# Side-chain preferences of a nanobody against a colicin D immunity domain

A single phenylalanine provides the only aromatic side chain in a largely helical site otherwise made of aliphatic residues, threonines and charged groups, most of them acidic. The site belongs to the target, a colicin D immunity protein domain-containing protein from Paenibacillus, and the binder is a 119-residue nanobody. All structures and binding changes described here are computational predictions, not experimental observations.

Target sequence: MIEIITKVETLFEAAILASNKADAKPFLSEIRSLEVSLNLTPYLRIVFNEFLAYAENASGQVKEKEHWKAAAEQSLYKLTSGLR

Starting nanobody: EVQLVESGGGLVQPGGSLTLSCAASGSISSINVMAWYRQAPGKKRELVAGIFRDGDTIYMDSVKGRFTISRDNAKNSVYLQMNSLRAEDTAVYYCAATTYEGGIREKYWGQGTLVTVSS

Predicted complex (target, then binder):
């Protein structure tokens, strides 16, 4: 569980740092593939989907990058807190 | 607490190779990922490559296929093999470790090692 959370966090960072959305996509896809390993409750599945949507919005060269990055970070905090 | 010591930086020609090393000490059992970052003048520090506890690796697209991260658990060390070096790889390279213990995540940094790719 802790190692999967650390992977999600590192992959999120890689997705944000990617030069464009196409280069971010493999990292976001890998986060999606880790969902089954988290055994999420229905609520945390909603939080996970919000996180990924916000992370995708934040990826690449986008005007409101810091807004979407902050939203993704908030959802990630809710997710990691719920898994404790 | 984790201490990280990098070595292996230097001056190299374009197309050349270098190996960076990072030795970890202290409370190393709590490390979940070790990674290399770099910072070029006037730019933000950026992730380069990482290696997770289970051996999985991650690379940013700018270095994929040219750089290889590896780990020697007996020496508590990670390495970055850098091949086909380009001028844009010039940066201070930092080793980082992320720990998770007691519900707390901490990130530790080394002092940095300079890599200069120049004719």
């Amino acid at each position: 569980m802790i190692e999967i959370i650390t992977k999600v966090e590192t992959l999120f960072e890689a997705a944000i740092l990617a030069s464009n959305k196409a280069d971010a996509k493999p990292f976001l896809s890998e986060i999606r593939s880790l969902e089954v390993s988290l055994n999420l409750t229905p609520y945390l599945r909603i939080v996970f989907n919000e996180f990924l949507a916000y992370a995708e919005n934040a990826s690449g060269q986008v005007k409101e990058k810091e807004h979407w990055k902050a939203a993704a970070e908030q959802s990630l905090y809710k997710l990691t807190s719920g898994l404790r | 607490e984790v201490q990280l010591v990098e070595s292996g930086g230097g001056l190299v020609q374009p197309g050349g190779s270098l190996t960076l090393s990072c030795a970890a000490s202290g409370s190393i059992s709590s490390i979940n990922v070790m990674a290399w970052y770099r910072q070029a003048p006037g730019k933000k520090r950026e992730l380069v490559a990482g290696i997770f506890r289970d051996g999985d690796t991650i690379y940013m697209d700018s270095v994929k296929g040219r750089f290889t991260i590896s780990r020697d658990n007996a020496k508590n060390s990670v390495y970055l093999q850098m091949n086909s070096l380009r001028a844009e790889d010039t940066a201070v390279y930092y080793c980082a470790a992320t720990t998770y213990e007691g519900g707390i995540r901490e990130k530790y940094w080394g002092q940095g090692t300079l890599v200069t790719v120049s004719s």

Numbering is sequential along each chain and follows no antibody scheme. Initially, the binder's CDR1 rests on target Thr6, CDR2 reaches from Glu3 to Phe27, and CDR3 meets Ile2, Glu9 and Glu13. The framework also contributes, with binder Tyr37 hydrogen-bonded to target Glu13. Each candidate is made from, and compared with, the best design so far.

## The loops around the target's N-terminal helix

N32L scores far above the starting design. Binder Asn32 touches only target Thr6, whereas leucine also reaches Ile2, so the gain plausibly comes from exchanging a polar amide for a side chain that covers nonpolar surface. Although binder Lys107 loses its salt bridge to target Glu13, the replacement is carried forward.

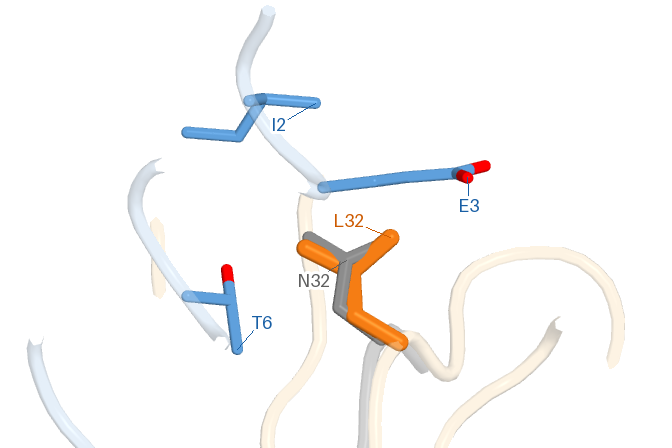
N32L beside target Ile2, Glu3 and Thr6, with the old side chain gray, the new one orange and target residues blue. In every panel, a dashed line is a polar contact in that particular model; the text goes by what most predictions agree on, which may be fewer bonds.

For L32V+R53Y+D56E+Y100S, the predicted effect is strongly negative. The shorter Val32 no longer reaches target Ile2, and Tyr53 lies against Glu3 without arginine's salt bridge. Glu56 still pairs with target Lys7, and Ser100 still touches Ile2. Either loss could matter, but the four replacements cannot be separated.

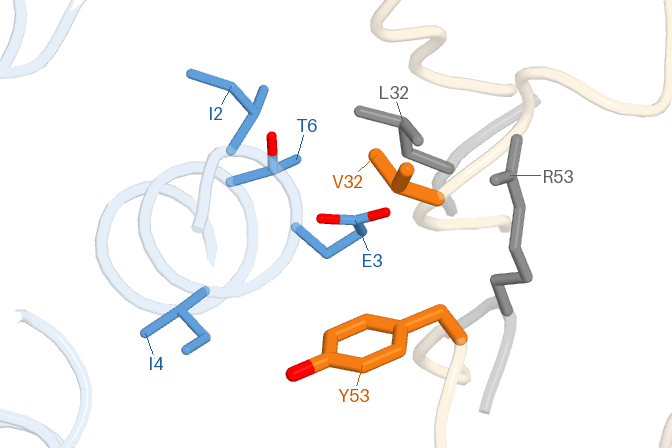
L32V and R53Y with target Ile2, Glu3, Ile4 and Thr6.

Y100R is predicted to be helpful. Arginine preserves tyrosine's contact with target Ile2 and adds a salt bridge to Glu9, which may outweigh its proximity to the positively charged target Arg84. The pose also shifts, bringing binder Tyr37 onto target Leu17 and binder Leu47 onto Phe27. The best design so far now carries Leu32 and Arg100.

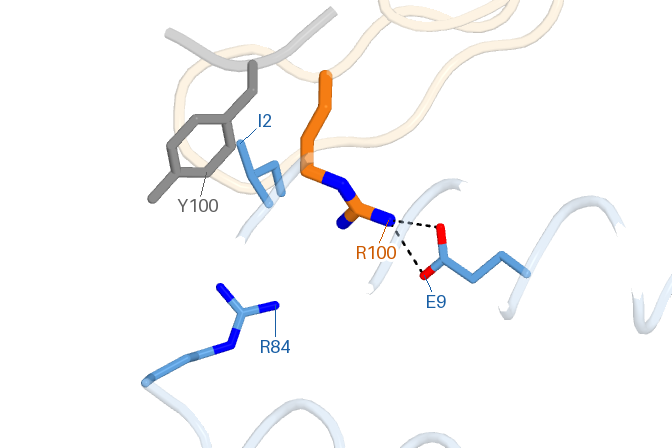
Y100R with target Ile2, Glu9 and Arg84.

## CDR2 at target Lys7

D56S is predicted to be harmless, though no improvement. Aspartate lies against target Lys7 and forms a salt bridge with it, while serine offers a hydrogen bond. A neutral polar partner may suffice because binder Asp54 also pairs with this lysine. Asp56 is retained.

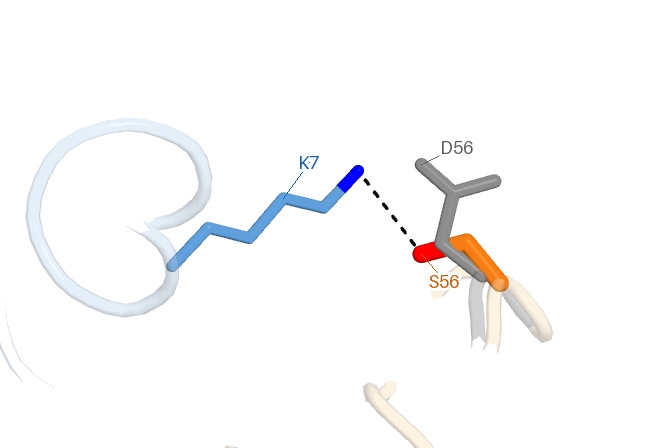
D56S beside target Lys7.

F52Y scores about level with the best design so far and is not adopted. The ring stays on target Lys7 and Thr10 but leaves Thr6, while binder Ile58 gains contact with Phe27. The added hydroxyl brings no evident benefit.

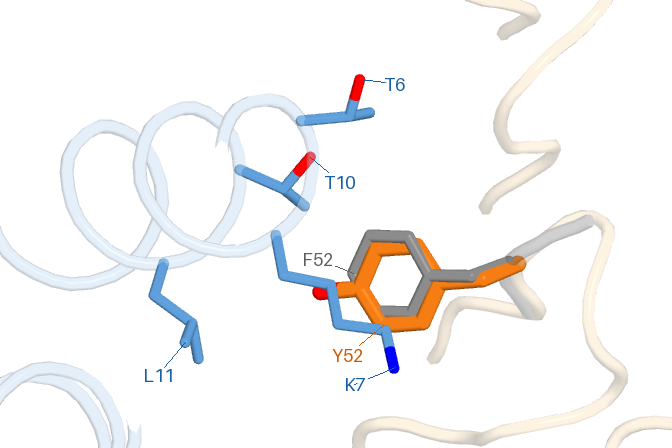
F52Y with target Thr6, Lys7, Thr10 and Leu11.

## CDR3 between target Ile2 and Glu9

The R100F candidate is expected to be a weaker binder. Phenylalanine maintains contact with target Ile2 but cannot pair with Glu9, and the pose shifts, undoing the framework contacts that came with arginine. This agrees with arginine's earlier advantage over tyrosine.

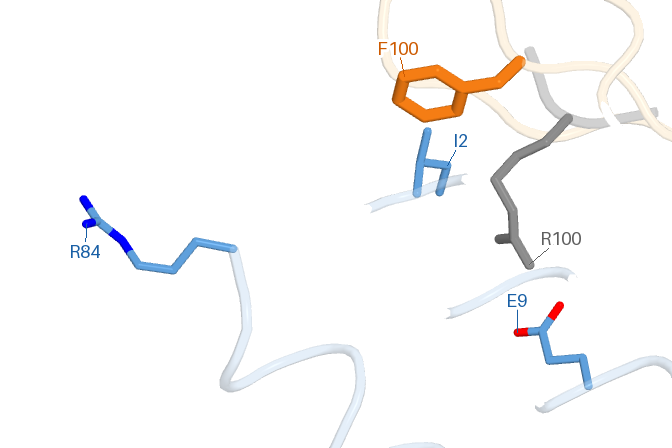
R100F with target Ile2, Glu9 and Arg84.

R100I scores far below the arginine design. Again the contact with target Ile2 survives, the Glu9 salt bridge disappears and the pose moves. Binder Val33 also leaves target Thr6, so the larger penalty may reflect a β-branched side chain seating the loops less well than a ring does.

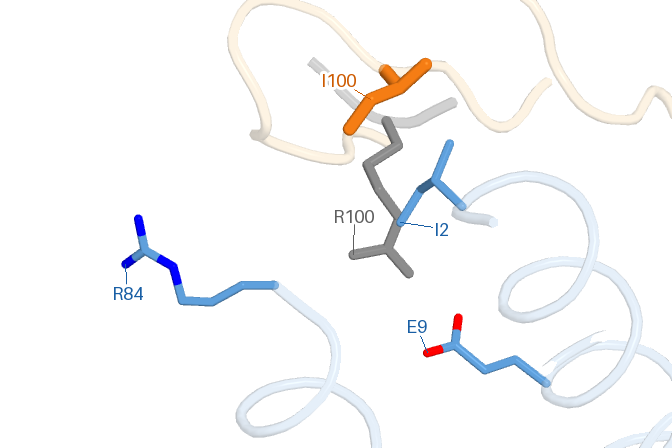
R100I with target Ile2, Glu9 and Arg84.

V33I+F52Y+I58V+R100Y is predicted to be very harmful. Ile33 adds contact with target Thr10 and Val58 with Phe27, but Tyr52 retains only Lys7 and Tyr100 gives up the Glu9 salt bridge. Binder Tyr37 also stops resting against target Glu13. The new nonpolar contacts apparently fail to compensate.

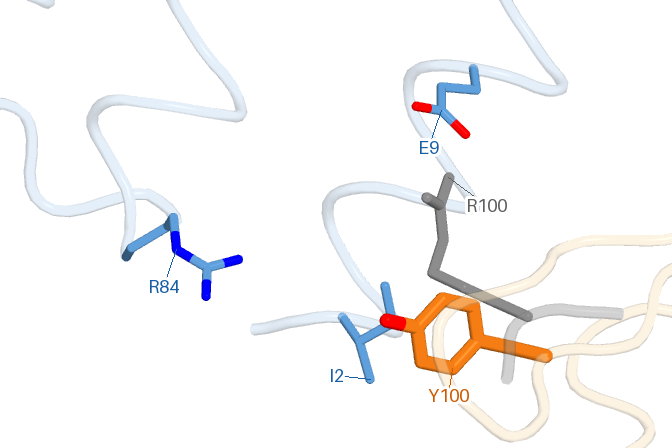
R100Y with target Ile2, Glu9 and Arg84.

## The central face and its charged borders

V33L+F52Y+T98P+E106L has a strongly negative predicted effect. Beforehand, binder Val33 and Phe52 share target Thr6, while Thr98 and Glu106 have no stable target partner. The new complex cannot be modelled reliably, so contacts offer no explanation.

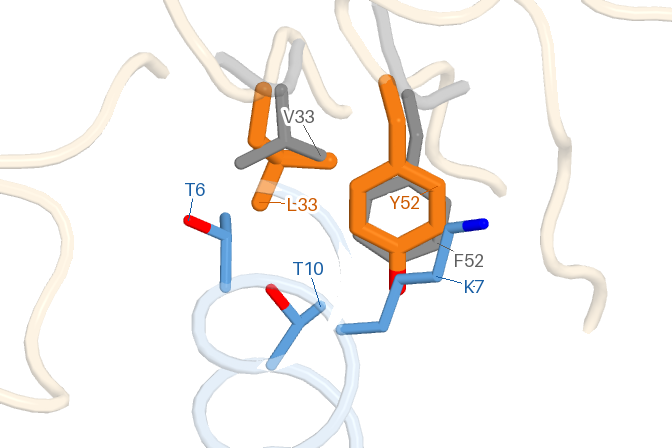
F52Y and V33L with target Thr6, Lys7 and Thr10.

L32W+Y59N+R100H+K107R scores below the best design so far. Trp32 spreads over target Ile2, Glu3 and Thr6, Arg107 holds a salt bridge to Glu13 as lysine does in the parent design, and position 59 still only grazes Phe27. His100 exchanges the salt bridge to target Glu9 for a hydrogen bond, a possible cost that is not tested alone.

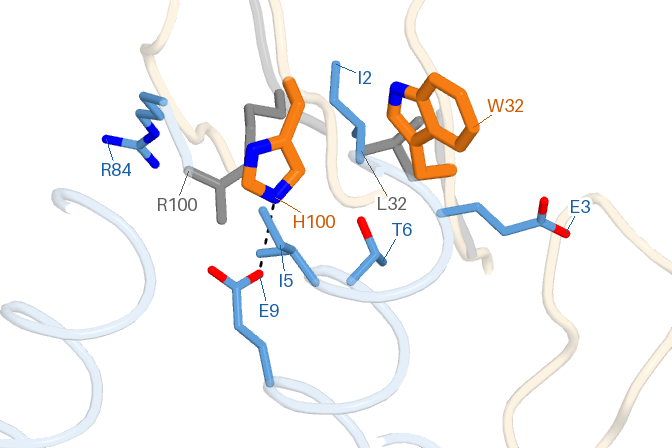
R100H and L32W with target Ile2, Glu3, Thr6, Glu9 and Arg84.

With F52W+R53H+D54E+Y59N, the nanobody is expected to be a much weaker binder. Trp52 trades target Thr6 for Leu11, and His53 loses the salt bridge to Glu3. Glu54 still pairs with target Lys7 but approaches the like-charged Glu3, while Asn59 remains peripheral. Poorer charge matching may contribute, as may the loss of binder Tyr37's hydrogen bond to target Glu13.

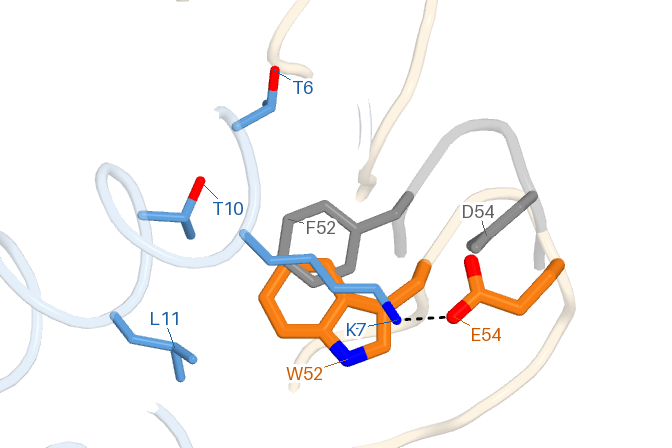
F52W and D54E with target Thr6, Lys7, Thr10 and Leu11.

F52H+R53P+T57R+R100L scores far below the best design so far. It removes the arginines that pair with target Glu3 and Glu9, along with the phenyl ring over Thr6, Lys7 and Thr10. No dependable pose emerges, so the cause remains uncertain.

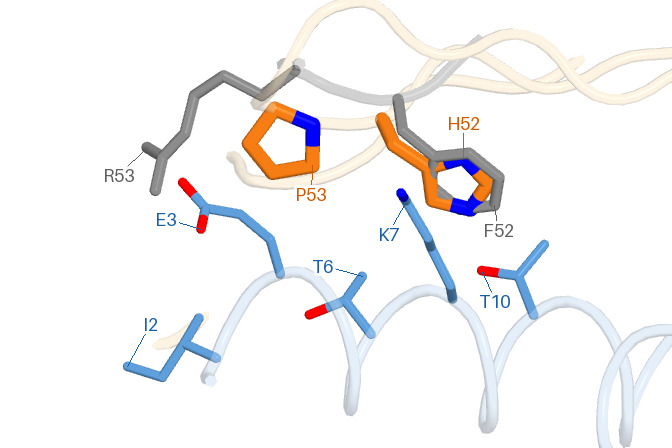
F52H and R53P with target Glu3, Thr6, Lys7 and Thr10.

The predicted effect of L32Q+V33S+F52Y+K107D is strongly negative. Gln32 touches target Ile2 and Thr6, but Ser33 scarcely reaches Thr6 or Thr10, and Tyr52 leaves both. Asp107 places a negative charge beside target Glu13, against which binder Tyr37 no longer rests. Both uncovered threonines and charge repulsion are plausible costs.

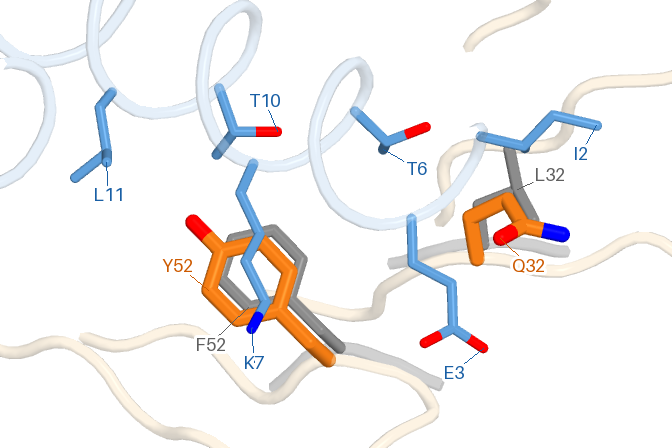
F52Y and L32Q with target Ile2, Thr6, Lys7 and Thr10.

V33I alone is predicted to be very harmful. Isoleucine keeps valine's contact with target Thr6 and adds Thr10, yet binder Tyr37 loses its hold on Glu13, hydrogen bond included, and on Leu17. The extra bulk on a β-branched side chain may alter how the helix lies against the framework, so that a local gain costs contacts elsewhere.

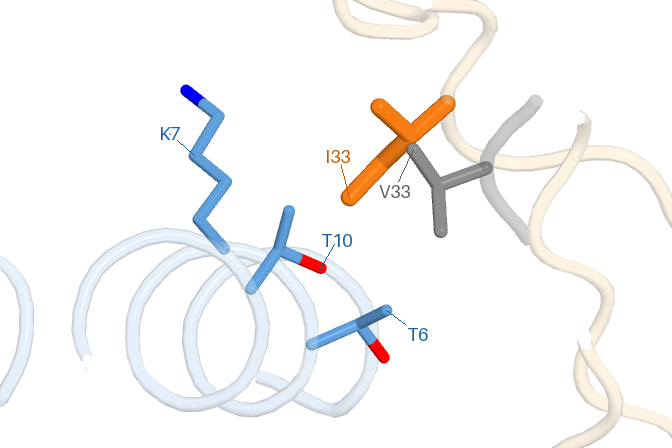
V33I with target Thr6, Lys7 and Thr10.

R105S is expected to give a much weaker binder. Arginine forms a salt bridge with target Glu9, whereas serine makes no lasting contact, and binder Tyr37, Leu47 and Ile58 also lose nonpolar contacts. A long, positive side chain appears valuable here even with Arg100 present.

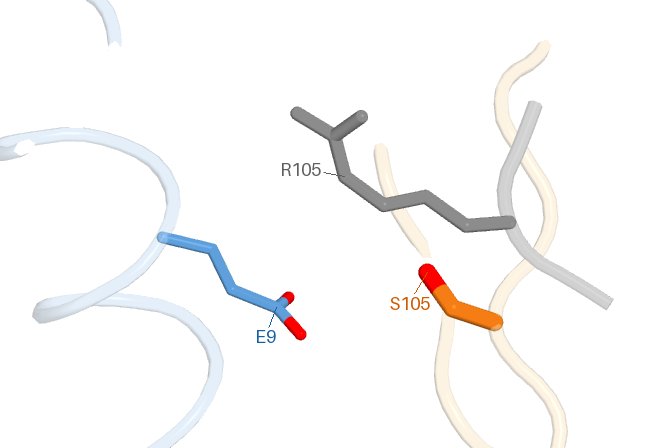
R105S beside target Glu9.

F52Q+I58F+R100Y+K107A scores far below the best design so far. It removes the binder's central ring, enlarges the residue facing target Leu11 and takes positive partners from target Glu9 and Glu13. The modelled placement is too uncertain to show which change matters.

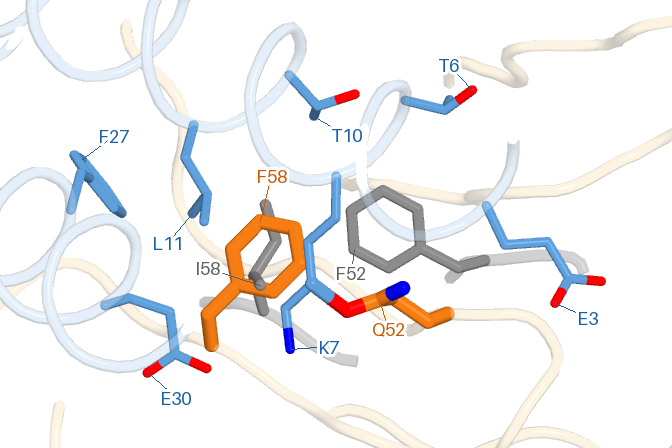
I58F and F52Q with target Lys7, Thr10, Leu11 and Phe27.

## Target Thr10 and the body of CDR3

V33L+R100Y+E101I+I104V is expected to be a stronger binder. Position 33 moves its contact from target Thr6 to Thr10, and Tyr100 keeps Ile2 while losing the Glu9 salt bridge. Neither position 101 nor 104 touches the target steadily, before or after. The pose shifts, placing binder Ile58 on target Thr10 and Phe27, and binder Glu46 on Leu17.

Leucine branches farther from the backbone than isoleucine and may therefore fit position 33 better, but the CDR3 replacements could also act through loop shape. None can be credited alone, and all four pass into the best design so far.

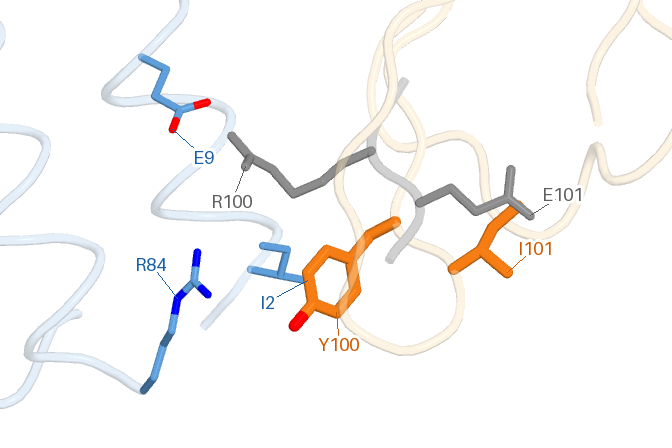
R100Y and E101I with target Ile2, Glu9 and Arg84.

In this background, F52Y has an essentially neutral predicted effect. Both rings cover target Thr6, Lys7 and Thr10, although binder Asp56 no longer lies against Lys7. The hydroxyl again seems tolerated without being useful, and Phe52 stays.

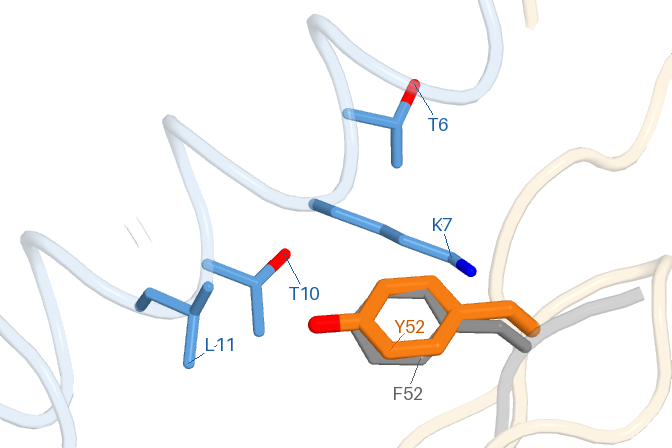
F52Y with target Thr6, Lys7, Thr10 and Leu11.

E106L is predicted to be very harmful. Neither side chain has a steady target contact, so direct interactions do not explain the result. Binder Glu46 and Ile58 lose their recently gained contacts, although Lys107 recovers its salt bridge to target Glu13. An indirect effect on CDR3 conformation is possible.

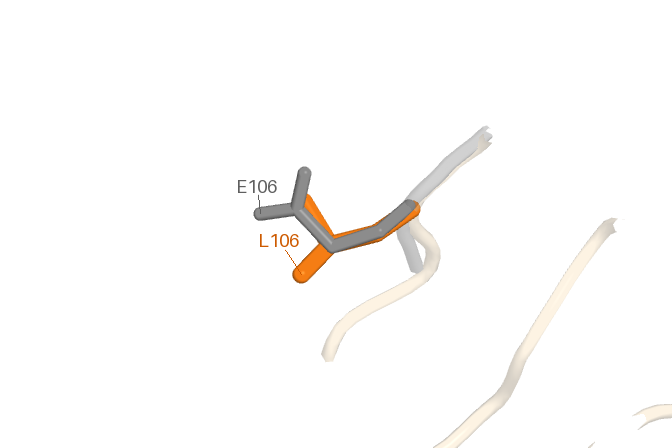
E106L, with the old binder laid onto the new pose and no target residue near enough to draw.

## The assembled interface

The best design overall is N32L+V33L+E101I+I104V, with position 100 back at its original tyrosine. It scores far above the start, and its interface is predicted with confidence.

Final nanobody: EVQLVESGGGLVQPGGSLTLSCAASGSISSILLMAWYRQAPGKKRELVAGIFRDGDTIYMDSVKGRFTISRDNAKNSVYLQMNSLRAEDTAVYYCAATTYIGGVREKYWGQGTLVTVSS

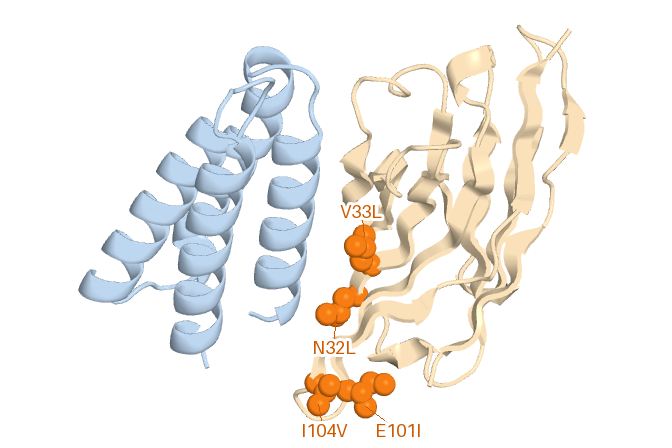
The final complex, with the target pale blue, the binder pale orange and side chains that differ from the start as orange spheres.

The predictions favor nonpolar cover along the target's N-terminal helix. Binder Leu32, on target Ile2 and Thr6, has the clearest support. Position 52 accepts phenylalanine or tyrosine over target Lys7 and Thr10, and leucine suits position 33, at least alongside the accompanying CDR3 replacements. Binder Ile58 and Met60 extend this surface to target Phe27, though neither is varied alone.

Around that surface, the favored designs match the target's polar groups: binder Arg105 with Glu9, Arg53 with Glu3, Asp54 with Lys7 and Tyr37 with Glu13. Position 56 tolerates serine. At position 100, arginine is preferred in single comparisons, yet tyrosine serves in the best combination.

The predictions argue against isoleucine at binder positions 33 and 100, serine at 105 and leucine at 106, and against combinations that strip positive charge from this acidic site. Every candidate seen to loosen binder Tyr37 from target Glu13 scores far lower, so added bulk is best placed where it leaves that framework contact intact.